The target is a colicin E3-like ribonuclease domain-containing protein.

Target sequence: MPPAERVATVRSKAQEVAKNAGLVKDSKLSKINGRDVYKDPKTGDLYSVDTQHGRFEKTNSKGKHQGEVDFDFMPTKPADASGGHNLKVK

Starting nanobody, numbered sequentially along the chain: EVQLVESGGGVVQPGRSLRLSCAASGFTLSLTDMSWVRQAPGKGLEWIGDIFTTGSSIYNPSLKSLVTISRDDSTNTLYLQMNSLRAEDTAIYYCAKVNDEYGGLYDLWGKGTLVTVSS

Here is the predicted structure of the unmutated complex.
């Protein structure tokens, strides 16, 4: 079980990184998915926070998984076509 | 065969600095996310910080100005630099490997190294 301070710190770092990259937190999608979700207003791409690994799970605007990126937005894992990492968008 | 071994603990005066080491064997440190965690006597675990595979770090805000995590890939060794030590920093210090899978956060712990900050 992660210490609460670690989880809070990862969420705060993700918020800072997202803000600097021009992403906007989507409160509705965050509530629906039970994790912080950020949206790129230019592309509609979504970035949800993986607090265990300190990374983003990236999806397209329809919630289809496109891979995992670190907090420098460098790819760390490819898209998972199984649907297990998709986001709910409605 | 897979293990983490912390060292560098001991008795140190308040205000001094100390560098702890964590030697990893059986896996490559630079391919995993690693944490430093401590436990003061009679207290729960306190997270100090992480170093990610990219080499970037994140720290507990209460300790951020006092600690630095680094990694030497050539020796497969993780470090914790601690500055301006205080009595409340007395604890057993652990390095821990973040689990690549979900579920439990850590899948490997060191035995710990004791740091005693005493006047």
């Amino acid at each position: 079980m992660p210490p609460a301070e670690r989880v809070a710190t990862v969420r705060s770092k993700a918020q800072e990184v997202a803000k600097n990259a021009g992403l906007v937190k989507d409160s509705k999608l965050s509530k629906i998915n039970g994790r912080d979700v950020y949206k790129d207003p230019k592309t509609g791409d979504l970035y949800s926070v993986d607090t265990q690994h300190g990374r983003f799970e990236k999806t397209n605007s329809k919630g289809k998984h496109q891979g995992e990126v670190d907090f420098d937005f460098m790819p760390t894992k490819p898209a998972d076509a199984s649907g297990g990492h998709n986001l709910k968008v409605k | 065969e897979v293990q983490l071994v912390e060292s560098g603990g001991g008795v140190v005066q308040p205000g001094r600095s100390l560098r702890l080491s964590c030697a990893a064997s059986g896996f490559t440190l630079s391919l995993t996310d690693m944490s430093w965690v401590r436990q003061a006597p009679g207290k729960g675990l306190e997270w100090i910080g992480d170093i990610f595979t990219t080499g970037s770090s994140i720290y507990n805000p209460s300790l951020k100005s006092l600690v630095t995590i680094s990694r030497d890939d050539s020796t497969n060794t993780l470090y914790l630099q601690m500055n301006s030590l205080r009595a409340e920093d007395t604890a057993i210090y652990y390095c821990a490997k973040v689990n690549d899978e979900y579920g439990g956060l850590y899948d490997l712990w060191g035995k710990g190294t004791l740091v005693t900050v005493s006047s």

All structures and binding effects here are inferred by computation rather than observed.

## Design 1: Threonine at 58

The edit is threonine in place of Ile58, a residue in the binder's CDR2 loop that rests against Thr9 and Lys13 on a target helix. With threonine, the predicted association deteriorates, and the starting design remains the baseline. No reliable bound arrangement emerges. Threonine is smaller and more polar, so it probably covers the helix less well.

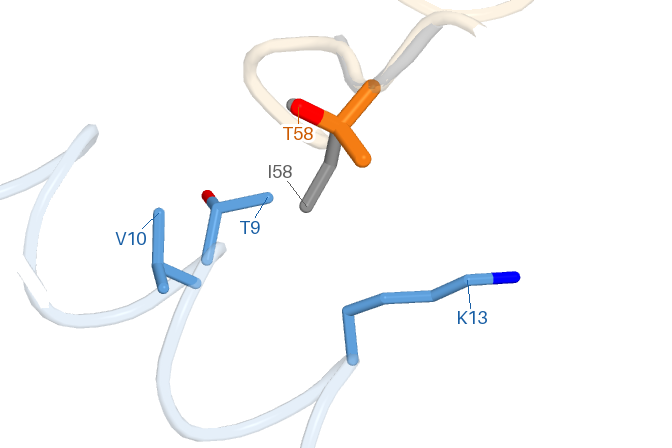
Threonine (orange) in place of Ile58 (gray), overlaid on the earlier pose, with target Thr9, Val10 and Lys13 (blue). Throughout, dashed lines are the polar contacts of just the one model drawn; the text follows the consensus of the predictions, so the two can differ.

## Design 2: Histidine at 100

This design has histidine in place of Asp100, in CDR3, which only grazes target His53. The binder is now expected to bind less readily, so aspartate stays. The complex is uncertain, and contacts do not explain the loss, though removing a negative charge may matter.

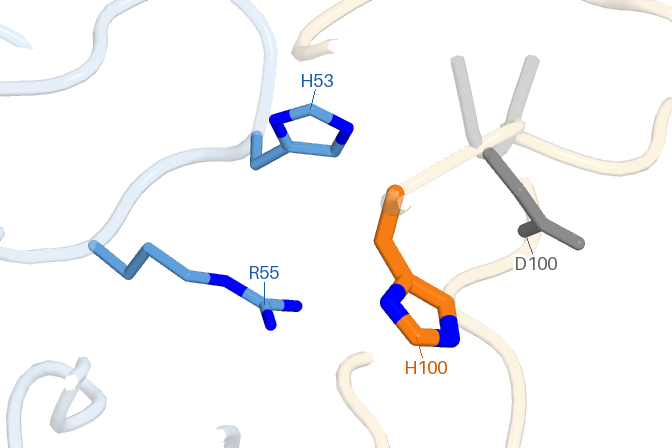
Histidine in place of Asp100, with target His53 and Arg55.

## Design 3: Glycine at 99

Next is glycine in place of Asn99, a CDR3 residue that makes backbone hydrogen bonds to target Gln52 and His53. This binder is predicted to bind about as strongly as the baseline, which is retained. Both bonds survive, and binder Gly103 adds a backbone bond to Gln52. These links evidently do not require the asparagine side chain.

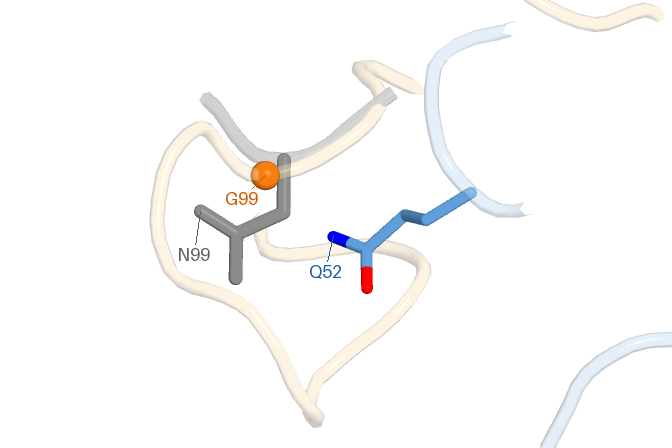
Glycine in place of Asn99, with target Gln52.

## Design 4: Leucine at 58

The edit is leucine in place of Ile58, which lies against target Thr9 and Lys13. With leucine, the modelled association improves, and this becomes the baseline. Leucine keeps both contacts and also reaches target Val10. It matches isoleucine in size but branches farther from the backbone, a shape that probably fits this helix better.

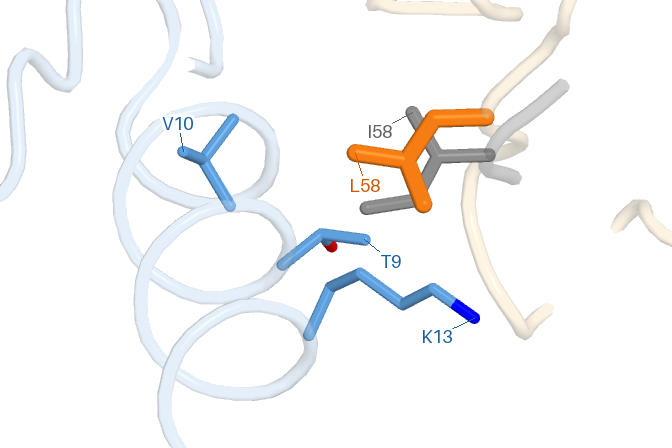
Leucine in place of Ile58, with target Thr9, Val10 and Lys13.

## Design 5: Tryptophan at 98

Here CDR3 carries tryptophan in place of Val98, which brushes target Arg6, Gln52 and His53. The binder is now computed to bind far less readily, and valine stays. Its placement on the target is unresolved. The large indole ring may crowd the residues that hold this patch.

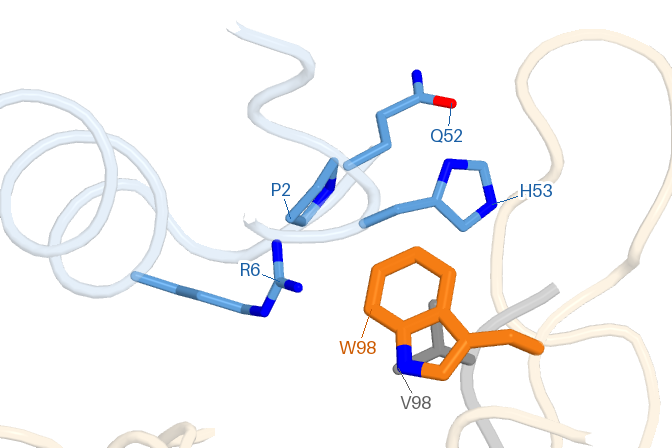
Tryptophan in place of Val98, with target Pro2, Arg6, Gln52 and His53.

## Design 6: Valine at 99

This design puts valine in place of Asn99, the backbone partner of target Gln52 and His53. Predicted binding is far weaker than the baseline's, so the edit is dropped. There is no dependable structure to inspect. Valine branches close to the backbone and may disfavor the loop shape those hydrogen bonds need.

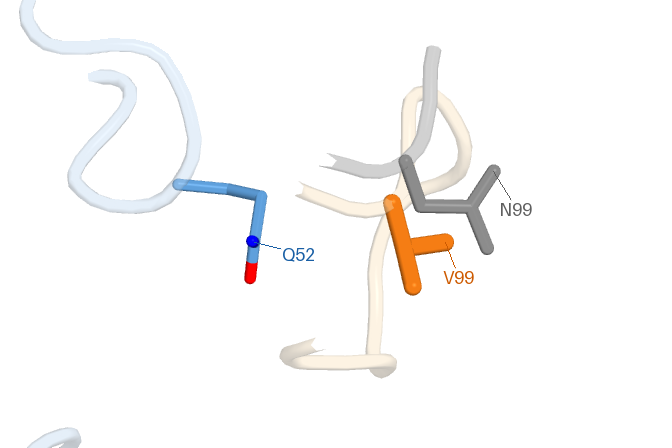
Valine in place of Asn99, with target Gln52.

## Design 7: Histidine at 52

The edit is histidine in place of Phe52, whose ring extends from CDR2 onto target His53 and Gly54. With histidine, the predicted association deteriorates sharply, and phenylalanine stays. No clear binding arrangement results. Glycine leaves backbone exposed, and a broad nonpolar ring probably covers it better than a smaller, polar one.

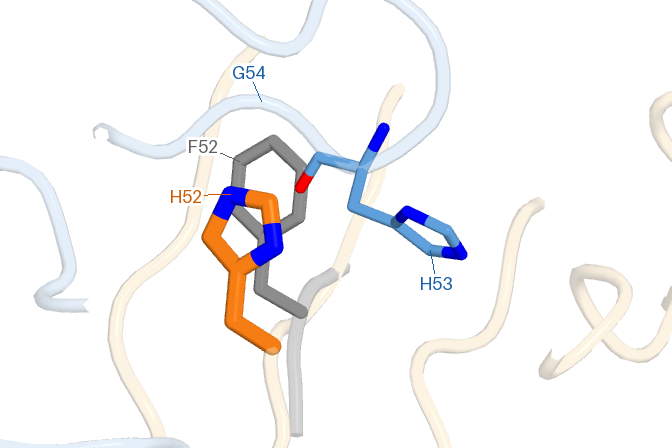
Histidine in place of Phe52, with target His53 and Gly54.

## Design 8: Leucine at 56

Next is leucine in place of Ser56, a CDR2 residue without a consistent target contact. The binder is now expected to bind far more readily, and the edit joins the baseline.

Leu56 settles against target Lys13 and Phe71. Elsewhere, binder Val98 gains contact with target Gln52, while binder Asp33 loses its salt bridge to target Arg55. The benefit likely comes from burying nonpolar surface, since both the phenyl ring and lysine's hydrocarbon stem suit leucine.

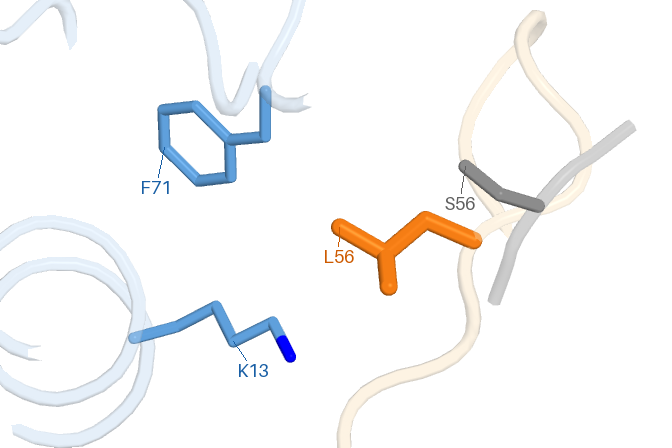
Leucine in place of Ser56, with target Lys13 and Phe71.

## Design 9: Threonine at 56

This design has threonine in place of Leu56, which covers target Lys13 and Phe71. It is predicted to bind far more weakly than the baseline, so leucine stays. Threonine merely grazes target Asp72, and binder Asp50 loses its packing against target Arg6. The salt bridge from binder Asp33 returns, but apparently cannot replace leucine's nonpolar reach.

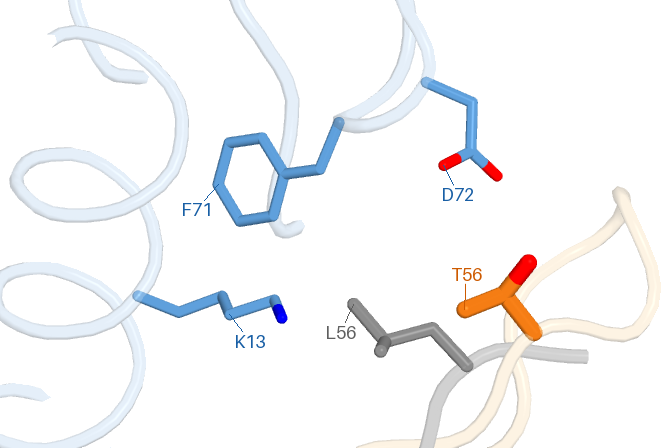
Threonine in place of Leu56, with target Lys13, Phe71 and Asp72.

## Design 10: Phenylalanine at 106

The edit is phenylalanine in place of Tyr106, a CDR3 residue in faint contact with target Arg6. With phenylalanine, the computed association deteriorates, and tyrosine is kept. The new ring makes no lasting target contact. The missing hydroxyl might help position the loop, but the contacts do not establish a cause.

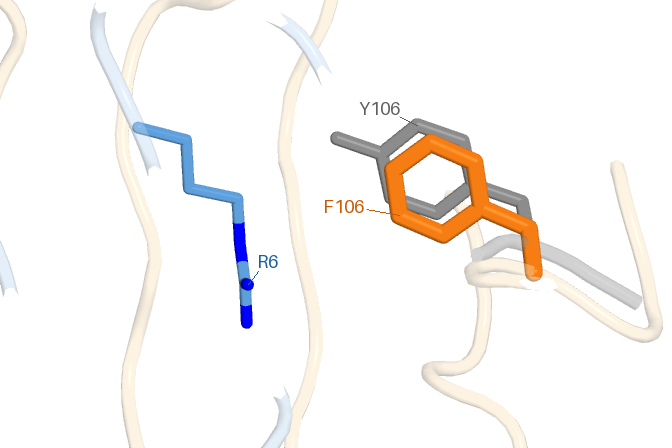
Phenylalanine in place of Tyr106, with target Arg6.

## Design 11: Valine at 52

Here the binder has valine in place of Phe52, the ring over target His53 and Gly54. It is now predicted to bind far less readily, and the baseline stands.

Valine only skims target His53 and Arg55, and packing is lost from binder Asp50 to target Arg6 and from binder Val98 to target Gln52. Binder Asp33 regains its salt bridge, and binder Thr54 and Leu56 add contacts with target Asp70. These gains seem unable to offset the space the ring leaves empty.

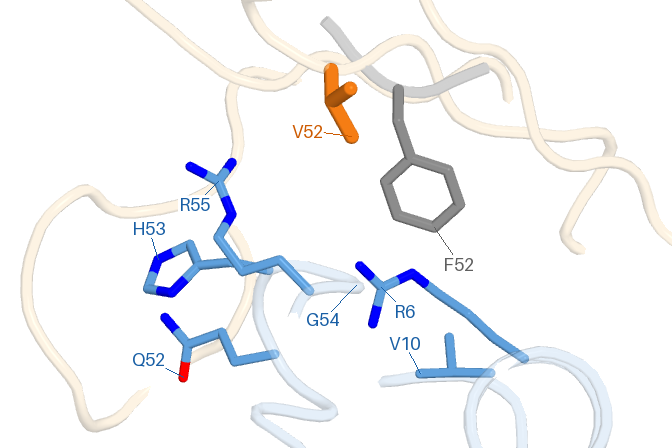
Valine in place of Phe52, with target residues including His53, Gly54 and Arg55.

## Design 12: Glycine at 99, with both leucines

Glycine in place of Asn99, which bonds to target Gln52 and His53, is now tried alongside Leu56 and Leu58. Predicted binding is weaker than the baseline's, so asparagine stays.

The backbone bonds persist, and binder Gly103 and Gly104 add others to Gln52. However, binder Tyr102 loses its hydrogen bond to target Asp50 and its packing on His53. Glycine may let the loop shift, at a cost that depends on the rest of the binder, since the same edit is neutral in design 3.

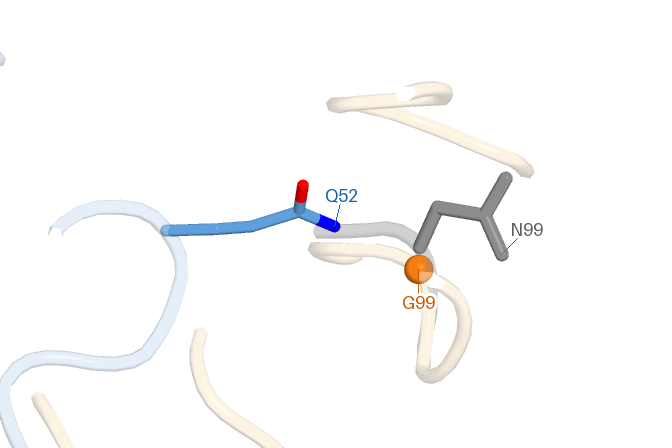
Glycine in place of Asn99, with target Gln52.

## Design 13: Arginine at 50

The edit is arginine in place of the binder's Asp50, in CDR2, which lies against target Arg6 and forms a salt bridge with it. With arginine, the modelled association deteriorates greatly, and aspartate is kept. No trustworthy complex emerges. A longer, positive side chain would remove the bridge and probably repel Arg6.

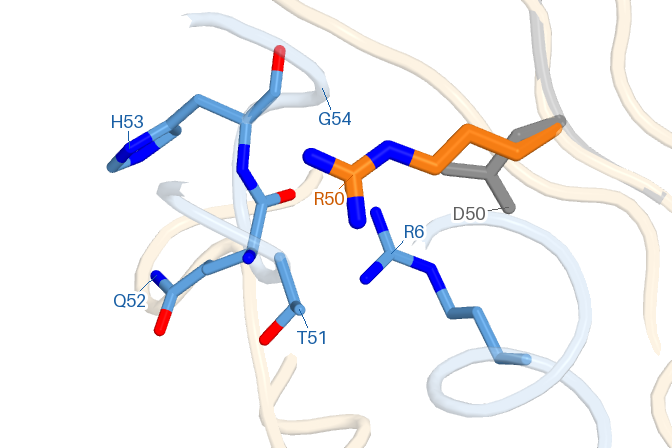
Arginine in place of binder Asp50, overlaid on the earlier pose, with target residues including Arg6, Gln52 and His53.

## Design 14: Tryptophan at 35

In CDR1, the edit is tryptophan in place of Ser35, which lightly touches target Arg6. The binder is now expected to bind far less readily, and serine stays. The bound position is uncertain, but there may be too little room around Arg6 for such a bulky ring.

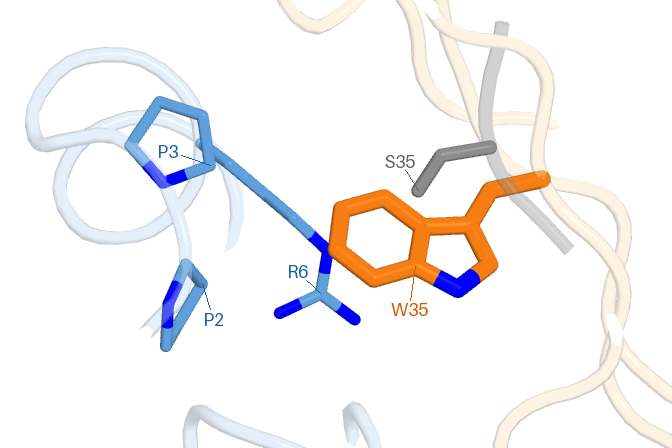
Tryptophan in place of Ser35, with target Pro2, Pro3 and Arg6.

## Design 15: Glutamine at 102

This design has glutamine in place of Tyr102, a CDR3 residue that lies across target Asp50, Gln52 and His53 and hydrogen-bonds to that aspartate. It is predicted to bind about as strongly as the baseline, which is retained. Glutamine only brushes those residues, suggesting that tyrosine's contacts contribute less than their appearance implies.

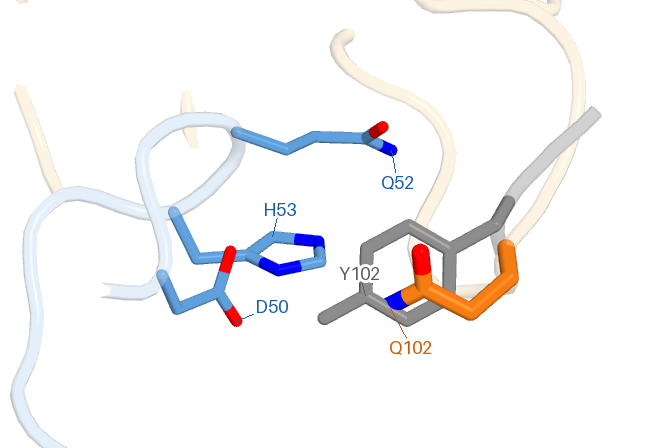
Glutamine in place of Tyr102, with target Asp50, Gln52 and His53.

## Design 16: Leucine at 52

The edit is leucine in place of Phe52, which covers target His53 and Gly54. With leucine, the predicted association deteriorates steeply, so phenylalanine stays. Leucine scarcely reaches either residue. Binder Tyr102 trades packing on target Gln52 for contacts with target Glu57 and His85, and the Asp33 salt bridge returns. Nonpolar character alone seems insufficient here without the broad, flat ring.

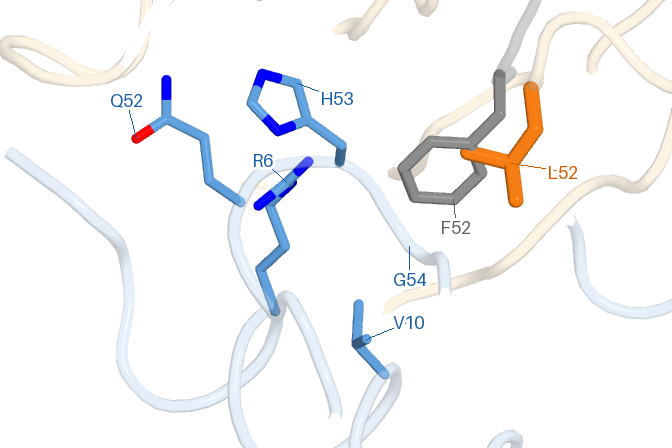
Leucine in place of Phe52, with target residues including Gln52, His53 and Gly54.

## Design 17: Phenylalanine at 58

Next is phenylalanine in place of Leu58, which sits against target Thr9, Val10 and Lys13. The binder is now computed to bind far less readily, and leucine is kept. The new contacts cannot be assigned reliably. The rigid ring is probably too large for a site that suits a medium aliphatic chain.

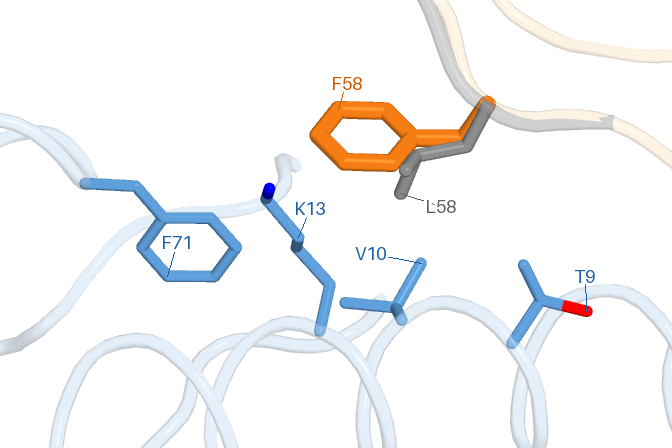
Phenylalanine in place of Leu58, overlaid on the earlier pose, with target Thr9, Val10, Lys13 and Phe71.

## Design 18: Threonine at 104

Here CDR3 carries threonine in place of Gly104, which just reaches target Gln52. This binder is predicted to bind more strongly than the baseline and replaces it. Threonine also only grazes Gln52, but binder Gly103 gains a backbone hydrogen bond to that residue, while binder Val98 loses its packing there. The benefit may be indirect, with the less flexible threonine steadying the loop.

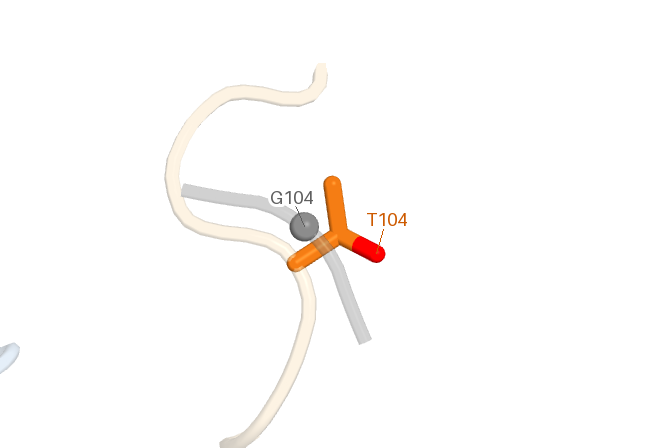
Threonine in place of Gly104, with no target residue near enough to show.

## The overall result

Design 18 is the best overall, combining leucine in place of Ser56, leucine in place of Ile58 and threonine in place of Gly104. Its interface is modelled with confidence, and its predicted binding is far stronger than the starting design's.

Final sequence: EVQLVESGGGVVQPGRSLRLSCAASGFTLSLTDMSWVRQAPGKGLEWIGDIFTTGLSLYNPSLKSLVTISRDDSTNTLYLQMNSLRAEDTAIYYCAKVNDEYGTLYDLWGKGTLVTVSS

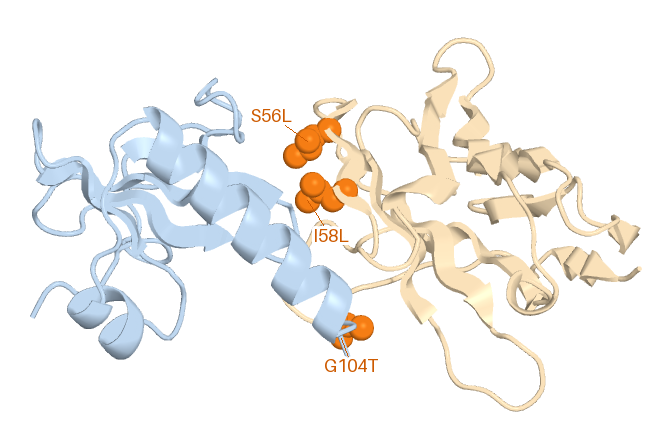
The final complex, with the target pale blue, the binder pale orange and side chains that differ from the start as orange spheres.

## What this target wants

The predictions favor leucines at binder positions 56 and 58, covering target Thr9, Val10, Lys13 and Phe71. They also favor phenylalanine at 52 over target His53 and Gly54, and aspartate at 50 opposite target Arg6. Binder Trp47 and Leu105 flank that arginine too, although neither is varied here.

In CDR3, they favor a backbone positioned to hydrogen-bond with target Gln52 and His53, with Asn99, Asp100, Thr104 and Tyr106 preferred in the binder. Position 102 accepts tyrosine or glutamine.

They disfavor tryptophan at 35 or 98, arginine at 50, smaller substitutes for the ring at 52, short polar residues at 56 or 58, phenylalanine at 58 and valine at 99. Glycine at 99 is neutral at best, despite the extra hydrogen bonds that accompany it.